A tryptophan sits on a strand of this DUF3887 domain-containing protein, where the site's helical face meets its sheet. The binder is a 125-residue nanobody whose CDR3 runs past that tryptophan, pairing backbone to backbone with the target, while CDR1, CDR2 and framework residues cover a helix end and a neighbouring loop.

Target: MTATPTDLGARTEELFRLLADDDVAAVRSRMTPGTARALTPERLDGVWKQVVATTGPLRALRDTTATTRDGRNALARLLASRSTGTVVQTTLVHEAGEWTGRAAFDGQGRVTGLLIVEPGSTDLPF

Starting nanobody: QVQLQESGGGLVQPGGSLRLSCAASGFTISGKSMSWVRQAPGEGREWVSYISGSDGRTYYADSVKGRFTIARDNVKNTLYLLMDSLKSDDTAVYYCAREKYYYLSSSGVKGNGVWGQGTQVTVSS

Here is the predicted structure of the unmutated complex.
Amino acid sequence: MTATPTDLGARTEELFRLLADDDVAAVRSRMTPGTARALTPERLDGVWKQVVATTGPLRALRDTTATTRDGRNALARLLASRSTGTVVQTTLVHEAGEWTGRAAFDGQGRVTGLLIVEPGSTDLPF
Amino acid sequence: QVQLQESGGGLVQPGGSLRLSCAASGFTISGKSMSWVRQAPGEGREWVSYISGSDGRTYYADSVKGRFTIARDNVKNTLYLLMDSLKSDDTAVYYCAREKYYYLSSSGVKGNGVWGQGTQVTVSS
Repeated sequence: MTATPTDLGARTEELFRLLADDDVAAVRSRMTPGTARALTPERLDGVWKQVVATTGPLRALRDTTATTRDGRNALARLLASRSTGTVVQTTLVHEAGEWTGRAAFDGQGRVTGLLIVEPGSTDLPF
Repeated sequence: QVQLQESGGGLVQPGGSLRLSCAASGFTISGKSMSWVRQAPGEGREWVSYISGSDGRTYYADSVKGRFTIARDNVKNTLYLLMDSLKSDDTAVYYCAREKYYYLSSSGVKGNGVWGQGTQVTVSS
């Protein structure tokens, strides 16, 4: 079953909430096997602890929007490369600041990557 | 080369004050989000204070609110933490940090947060 953009938006918000709840097992269960293998519980916990150490705990998510992974590649869009997956962006509202969060999904709705960047960042890998 | 170097730590009595400095080299702190983070013995790192790069707003952990002040001097390219009414629970190594990004994929974790080496603050009678 192919997830819709609205479904992936809800999944992205849940993914960050699970990470904030320190439920790294649940986060990893939503990933492709290769991504889960590379993102051990220790690595995921370490990243989130750094985020919290910098800006405090997560308080809210807002402005969640889906787009295509190949939005910058006009040829891929012309060739209807819908199989390249979807990227969902959200705003992570923390006690002491904000981050832009992005999740990349494959064609089966499994997570292939996460990005947590300072707001206004450009030239992102997805 | 991008570096952050903290200074100004030391031994102080409860109720005392210190000013920590964080000198940046290899980049300008103007327009960058910057943080102070501390680590007490045997504990993980704890966020202390944050200053937004975009609008200059400042934020503080509840444990230090009203006692600590974060400030930035763009001319000297230096971040400060002014610490008043110090308590024994404030004893820690204090680090300054610049946020940037974390990228997580099948290639593992990549991040390029910039951290200093830390300065020791000890509050003891």

However plausible they look, all the structures and binding effects here are computed, not measured. Numbering runs sequentially along each chain, with no antibody scheme. Each mutant is built on the current lead, initially the starting nanobody, and its replacements are kept only if predicted binding improves.

## Leu104Gln

Carrying Leu104Gln, the binder is predicted to bind worse than the current lead. This CDR3 leucine lies against target Leu39, Val47 and Leu114, and makes a backbone hydrogen bond with the last. The mutant has no reliable pose, but a polar amide is probably a poor match for those aliphatic neighbours.

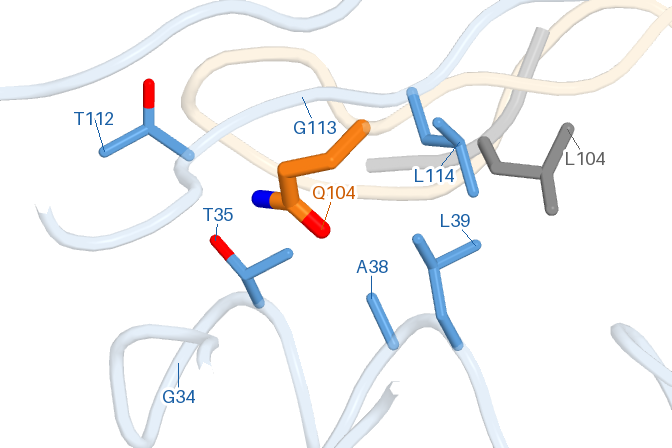
Leu104Gln, with the old side chain gray, the new one orange and target residues, including Leu39 and Leu114, blue. In every panel, a dashed line is a polar contact in that particular model; the text follows the consensus of the predictions, so the two can differ.

## Ser105Trp

It seems from the prediction that the Ser105Trp variant binds less strongly than the current lead. The CDR3 serine only grazes target Thr35, Ala38, Leu39, Thr112 and Gly113. With tryptophan the binder cannot be placed confidently, perhaps because an indole needs more room than this gap between helix and strand offers.

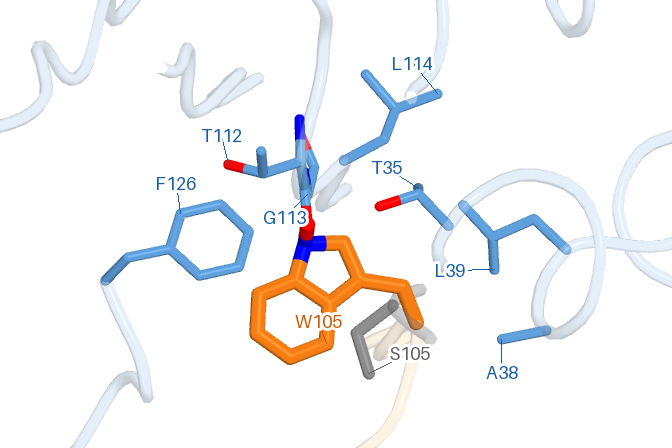
Ser105Trp among target Thr35, Ala38, Leu39 and Thr112.

## Tyr59Phe/Val109Leu

The Tyr59Phe/Val109Leu variant is expected to leave the binder less able to bind than the current lead. Tyr59 in CDR2 rests on target Ala96, and Val109 in CDR3 on target Arg43 and Val47. Removing a hydroxyl and adding a carbon are conservative changes, yet the pose becomes uncertain, and either could be responsible.

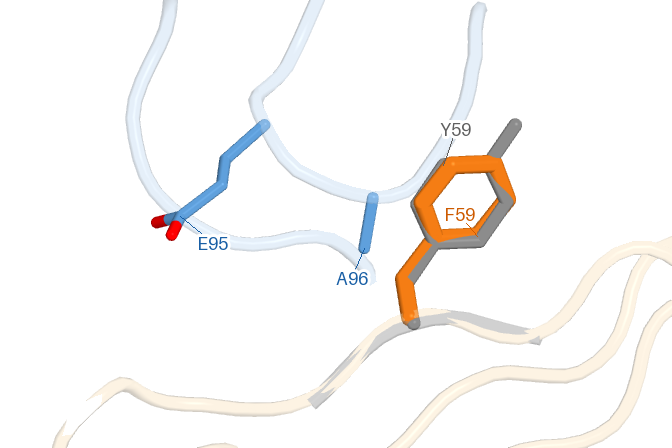
Tyr59Phe, laid onto the earlier design's pose, beside target Glu95 and Ala96.

## Gly108Tyr

With Gly108Tyr, the binder binds worse than the current lead in the prediction. This CDR3 glycine brushes target Ala38, Leu39 and Arg43, and the mutant gives no dependable contacts. The loop may need glycine's backbone freedom, or simply lack space for a ring.

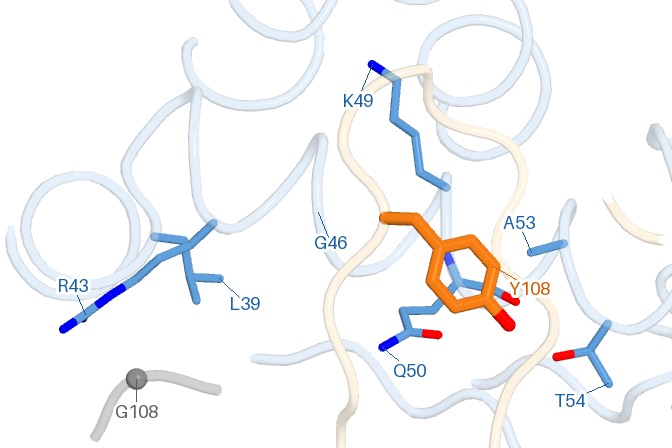
Gly108Tyr, laid onto the earlier design's pose, with target Leu39, Arg43 and Gln50.

## Tyr103Ala/Leu104Thr

The Tyr103Ala/Leu104Thr variant seems, as modelled, to bind less strongly than the current lead. Binder Tyr103 covers target Leu115, Pro125 and Phe126, while binder Leu104 occupies its aliphatic patch. No convincing pose remains. Both replacements strip nonpolar surface from CDR3, a likely cost that cannot be divided between them.

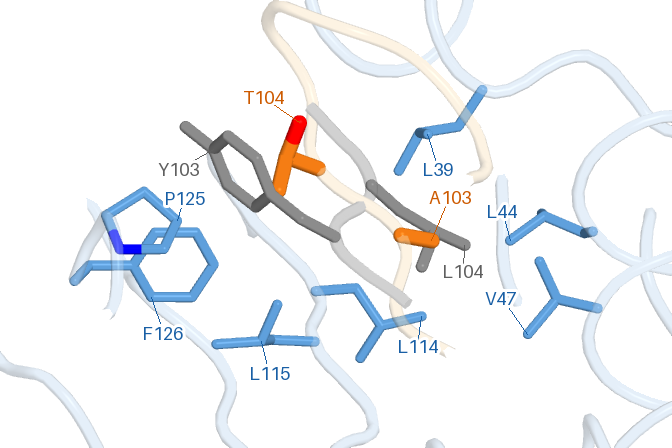
Tyr103Ala/Leu104Thr with target Leu39, Val47, Leu114, Leu115, Pro125 and Phe126.

## Tyr102Thr

Tyr102Thr is predicted to leave the binder less able to bind than the current lead. This CDR3 tyrosine bridges target Val47, Gln50 and Val51 on the helix and Trp99 and Ile116 on the sheet, with a backbone hydrogen bond to Ile116. The mutant's placement is unresolved, but threonine is presumably too short to span that distance.

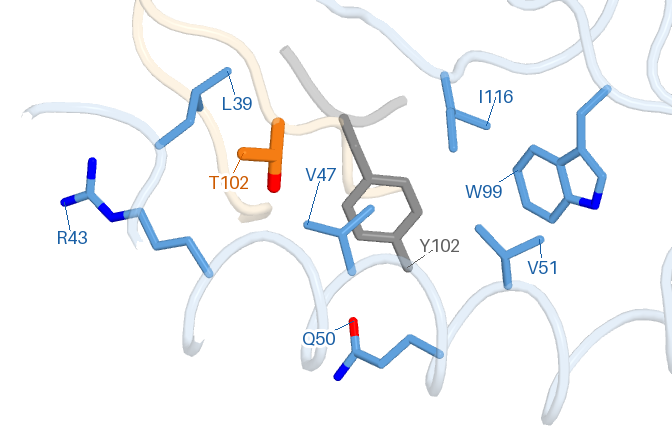
Tyr102Thr with target Val47, Gln50, Val51, Trp99 and Ile116.

## Ser35Thr/Leu104Tyr

Carrying Ser35Thr/Leu104Tyr, the binder is computed to bind worse than the current lead. Ser35 in CDR1 touches target Thr54 and hydrogen-bonds to its backbone. An extra methyl might disturb that bond, or a phenol might crowd the leucine's place against target Leu39, Val47 and Leu114. Without a trustworthy pose, both remain guesses.

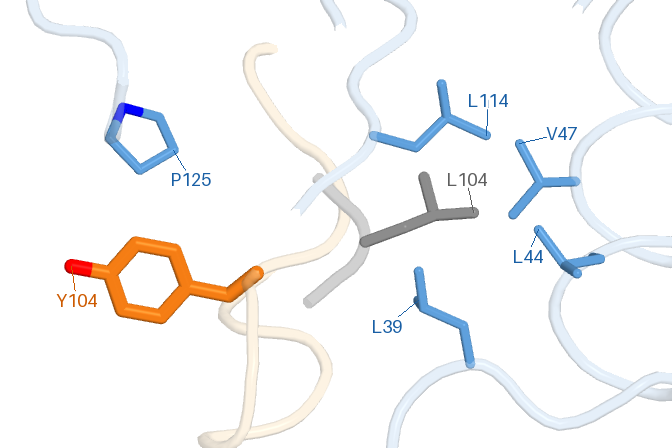
Leu104Tyr against target Leu39, Leu44, Val47 and Leu114.

## Val109Thr

In the prediction, the Val109Thr variant appears to bind less strongly than the current lead. The CDR3 valine leans on target Arg43 and Val47, whereas the mutant cannot be positioned reliably. Threonine has nearly the same shape, with a hydroxyl in place of a methyl, which suggests that nonpolar character matters here.

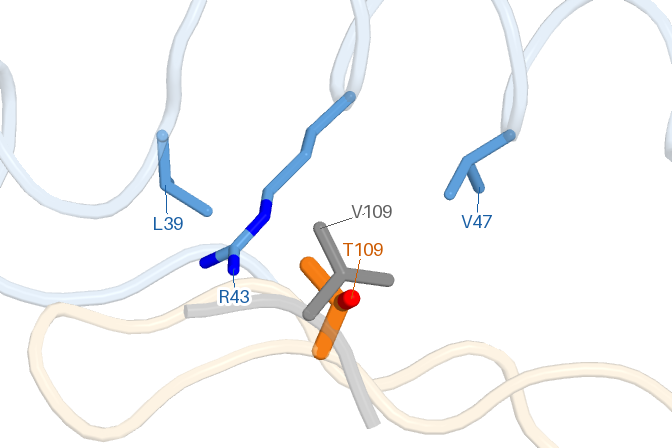
Val109Thr beside target Leu39, Arg43 and Val47.

## Lys100Arg/Ser106Thr

The Lys100Arg/Ser106Thr variant is expected to be less able to bind than the current lead, which is still the starting nanobody. In CDR3, Lys100 makes a backbone hydrogen bond with target Glu118, and Ser106 skims target Gly34, Thr35, Ala38 and Thr112. The mutant's pose is uncertain, and the old contacts do not explain the loss.

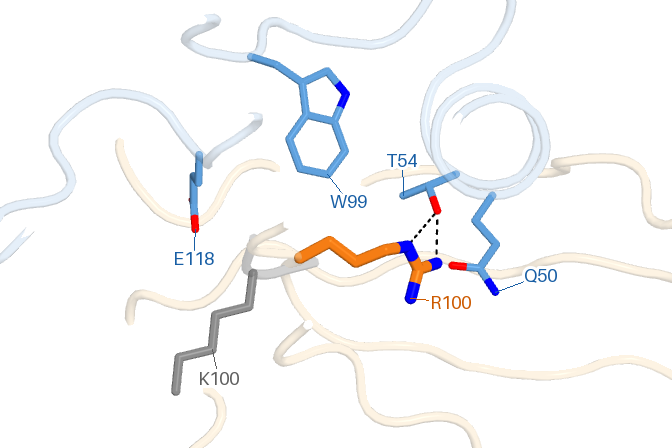
Lys100Arg with target Gln50, Thr54, Trp99 and Glu118.

## Glu99Met

Carrying Glu99Met, the binder is predicted to bind better than the current lead, and takes its place. The CDR3 glutamate lies against target Trp99. Methionine only brushes that ring and target Gln50 and Thr54, and binder Tyr102 loses its own contact with the ring. Added packing is therefore an unlikely explanation; the benefit may come from no longer partly burying a carboxylate.

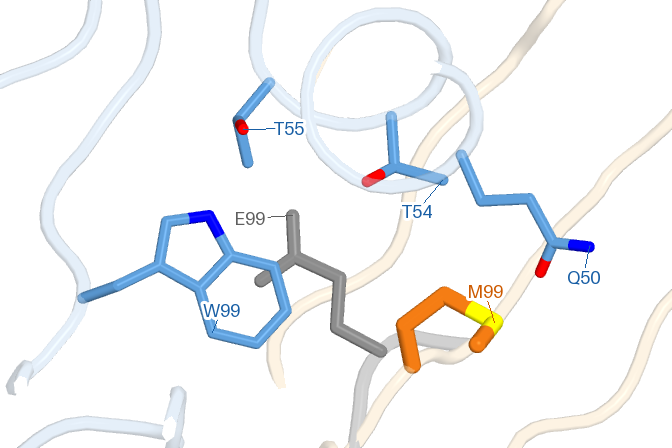
Glu99Met among target Gln50, Thr54, Thr55 and Trp99.

## Lys100Trp

It seems from the modelling that the Lys100Trp variant binds more strongly than the current lead, so this replacement joins Glu99Met. The backbone hydrogen bond to target Glu118 persists. Elsewhere, binder Tyr103 gains contact with target Val117, and framework Trp47 loses target Thr55. The new indole shows no packing of its own, so it may act indirectly by shaping CDR3.

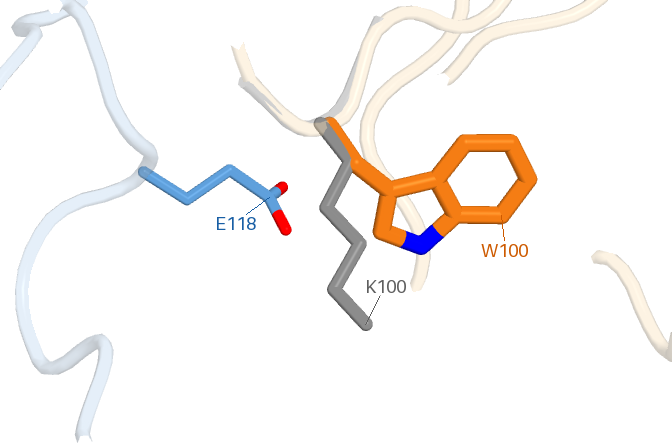
Lys100Trp beside target Glu118.

## Leu104Asn

The Leu104Asn variant is predicted to leave the binder far less able to bind than the current lead. The leucine here rests on target Leu39 and Leu114, with its backbone bond intact, while asparagine yields no credible pose. As with glutamine, an amide probably gives up water without finding polar partners in this patch.

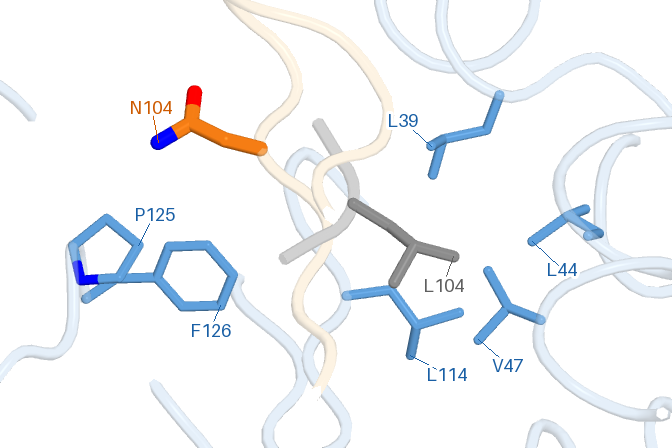
Leu104Asn with target Leu39, Leu44, Val47 and Leu114.

## Ser106Thr

With Ser106Thr alone, the binder is computed to bind worse than the current lead. Threonine settles against target Gly34 and Thr35, which serine merely skims. Binder Ser33 gains a hydrogen bond to target Glu118, and binder Trp47 and Tyr59 reach target Thr55 and Gly97 respectively, while binder Tyr103 loses target Val117. These mostly added contacts do not account for the decline.

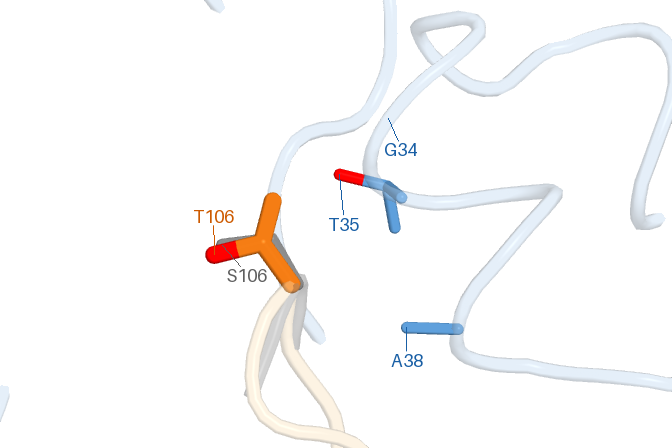
Ser106Thr next to target Gly34, Thr35 and Ala38.

## Tyr101Arg/Leu104Ile

The Tyr101Arg/Leu104Ile variant appears, by prediction, to bind far less strongly than the current lead. In CDR3, Tyr101 lies on target Val117, and Leu104 on target Leu39 and Leu114; the mutant has no dependable pose. Arginine brings charge to a nonpolar contact, and isoleucine branches right beside the paired backbone. Either could do the damage.

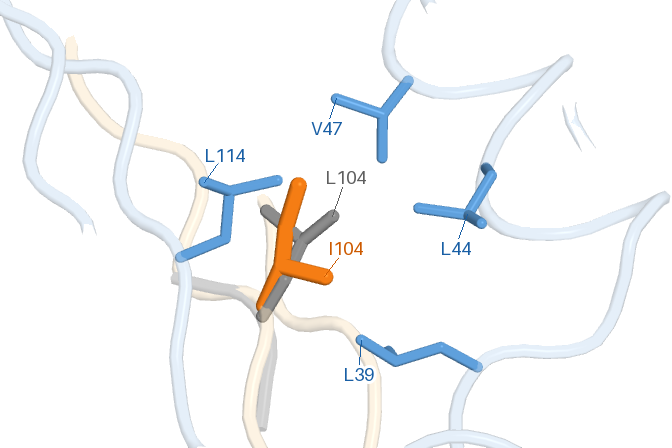
Leu104Ile among target Leu39, Leu44, Val47 and Leu114.

## Ser33Arg/Met99Ile

The Ser33Arg/Met99Ile variant is expected to leave the binder better able to bind than the current lead, and both replacements are carried forward. Ser33 in CDR1 has no steady partner, whereas arginine hydrogen-bonds to the backbone of target Glu98 and lies against target Trp99 and Glu118. Isoleucine turns methionine's glancing contacts with target Gln50, Thr54 and Trp99 into close packing.

Binder Trp47 also regains target Thr55, although binder Tyr102 loses a hydrogen bond to target Gln50 and its packing against Ile116. Enclosing the target's tryptophan with both new side chains plausibly explains the gain, but neither can be credited alone.

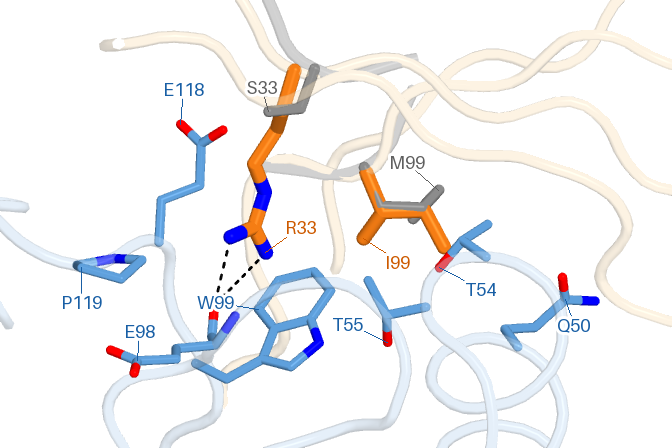
Ser33Arg/Met99Ile with target Gln50, Thr54, Glu98, Trp99 and Glu118.

## Tyr102Met

Carrying Tyr102Met, the binder is predicted to bind far worse than the current lead. Methionine keeps target Val47 and the backbone bond to Ile116, but gives up Gln50 and Val51. Binder Tyr103 loses target Val117, and framework Trp115 loses target Gln50. New contacts from binder Trp100 to target Glu118, and binder Tyr101 to target Leu115 and Leu124, apparently cannot make up for a broad ring against the helix.

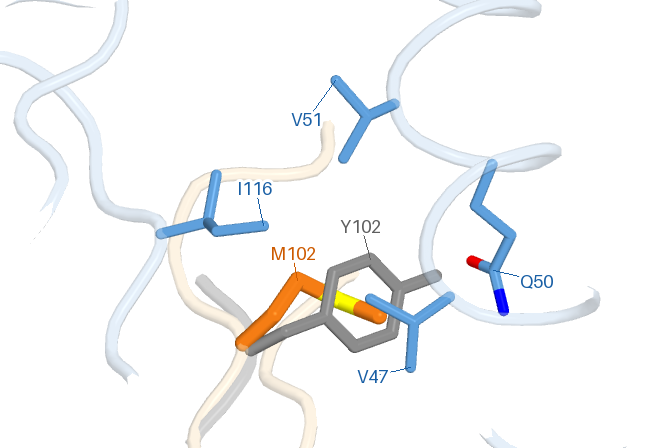
Tyr102Met with target Val47, Gln50, Val51 and Ile116.

## Leu104Phe/Ser105Lys

It seems from the prediction that the Leu104Phe/Ser105Lys variant binds far less strongly than the current lead. Phenylalanine retains target Leu39, Val47 and the backbone bond to Leu114, but no longer packs against Leu114. Lysine only grazes target Ala38 and Thr112. Farther away, binder Trp47 loses target Thr55 and Gly56, and binder Ile99 loses target Gln50, suggesting that bulk from either replacement shifts the whole nanobody.

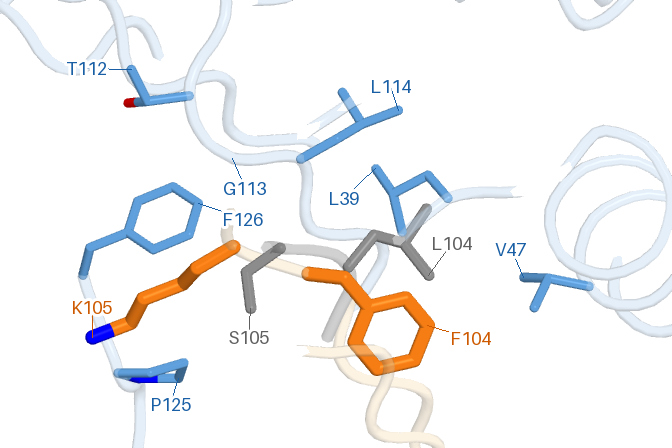
Leu104Phe/Ser105Lys with target Leu39, Val47, Thr112 and Leu114.

## What the target wants

The best design carries Ser33Arg/Glu99Ile/Lys100Trp and is predicted to bind far better than the starting nanobody, with a confidently modelled interface.

Final nanobody: QVQLQESGGGLVQPGGSLRLSCAASGFTISGKRMSWVRQAPGEGREWVSYISGSDGRTYYADSVKGRFTIARDNVKNTLYLLMDSLKSDDTAVYYCARIWYYYLSSSGVKGNGVWGQGTQVTVSS

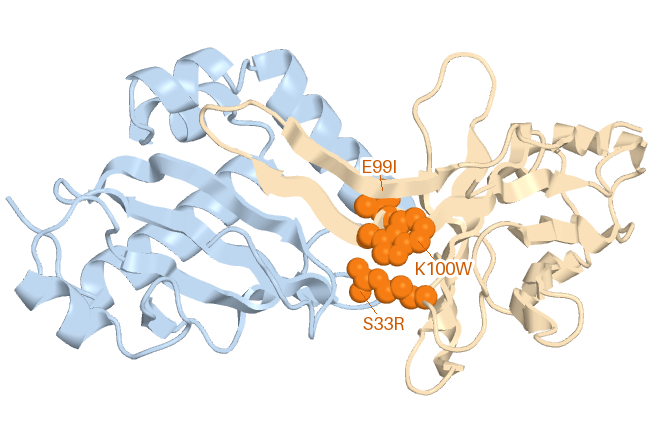
The final complex, with the target pale blue, the binder pale orange and the side chains of Ser33Arg/Glu99Ile/Lys100Trp as orange spheres.

The predictions favor a CDR3 whose backbone at positions 100, 102 and 104 pairs with target Glu118, Ile116 and Leu114. From that register, binder Tyr102 lays a ring against the helix, Leu104 fills the aliphatic patch and Val109 adds nonpolar cover, while Tyr101 and Tyr103 rest on the target's strand. Binder Ser35, Val37, Trp47, Tyr50 and Tyr59 hold the region around target Thr54 and Ala96, and binder Arg98 forms a salt bridge with target Glu118.

Around target Trp99, the predictions prefer an uncharged, hydrophobic side chain at binder position 99, best as isoleucine together with a long-reaching arginine at 33, and tryptophan over lysine at 100. They disfavor polar side chains at binder positions 104 and 109, loss of the ring at 102, and added bulk at 105, 106 or 108. Even other hydrophobic residues at 104 deserve caution, although these appear only alongside a second replacement.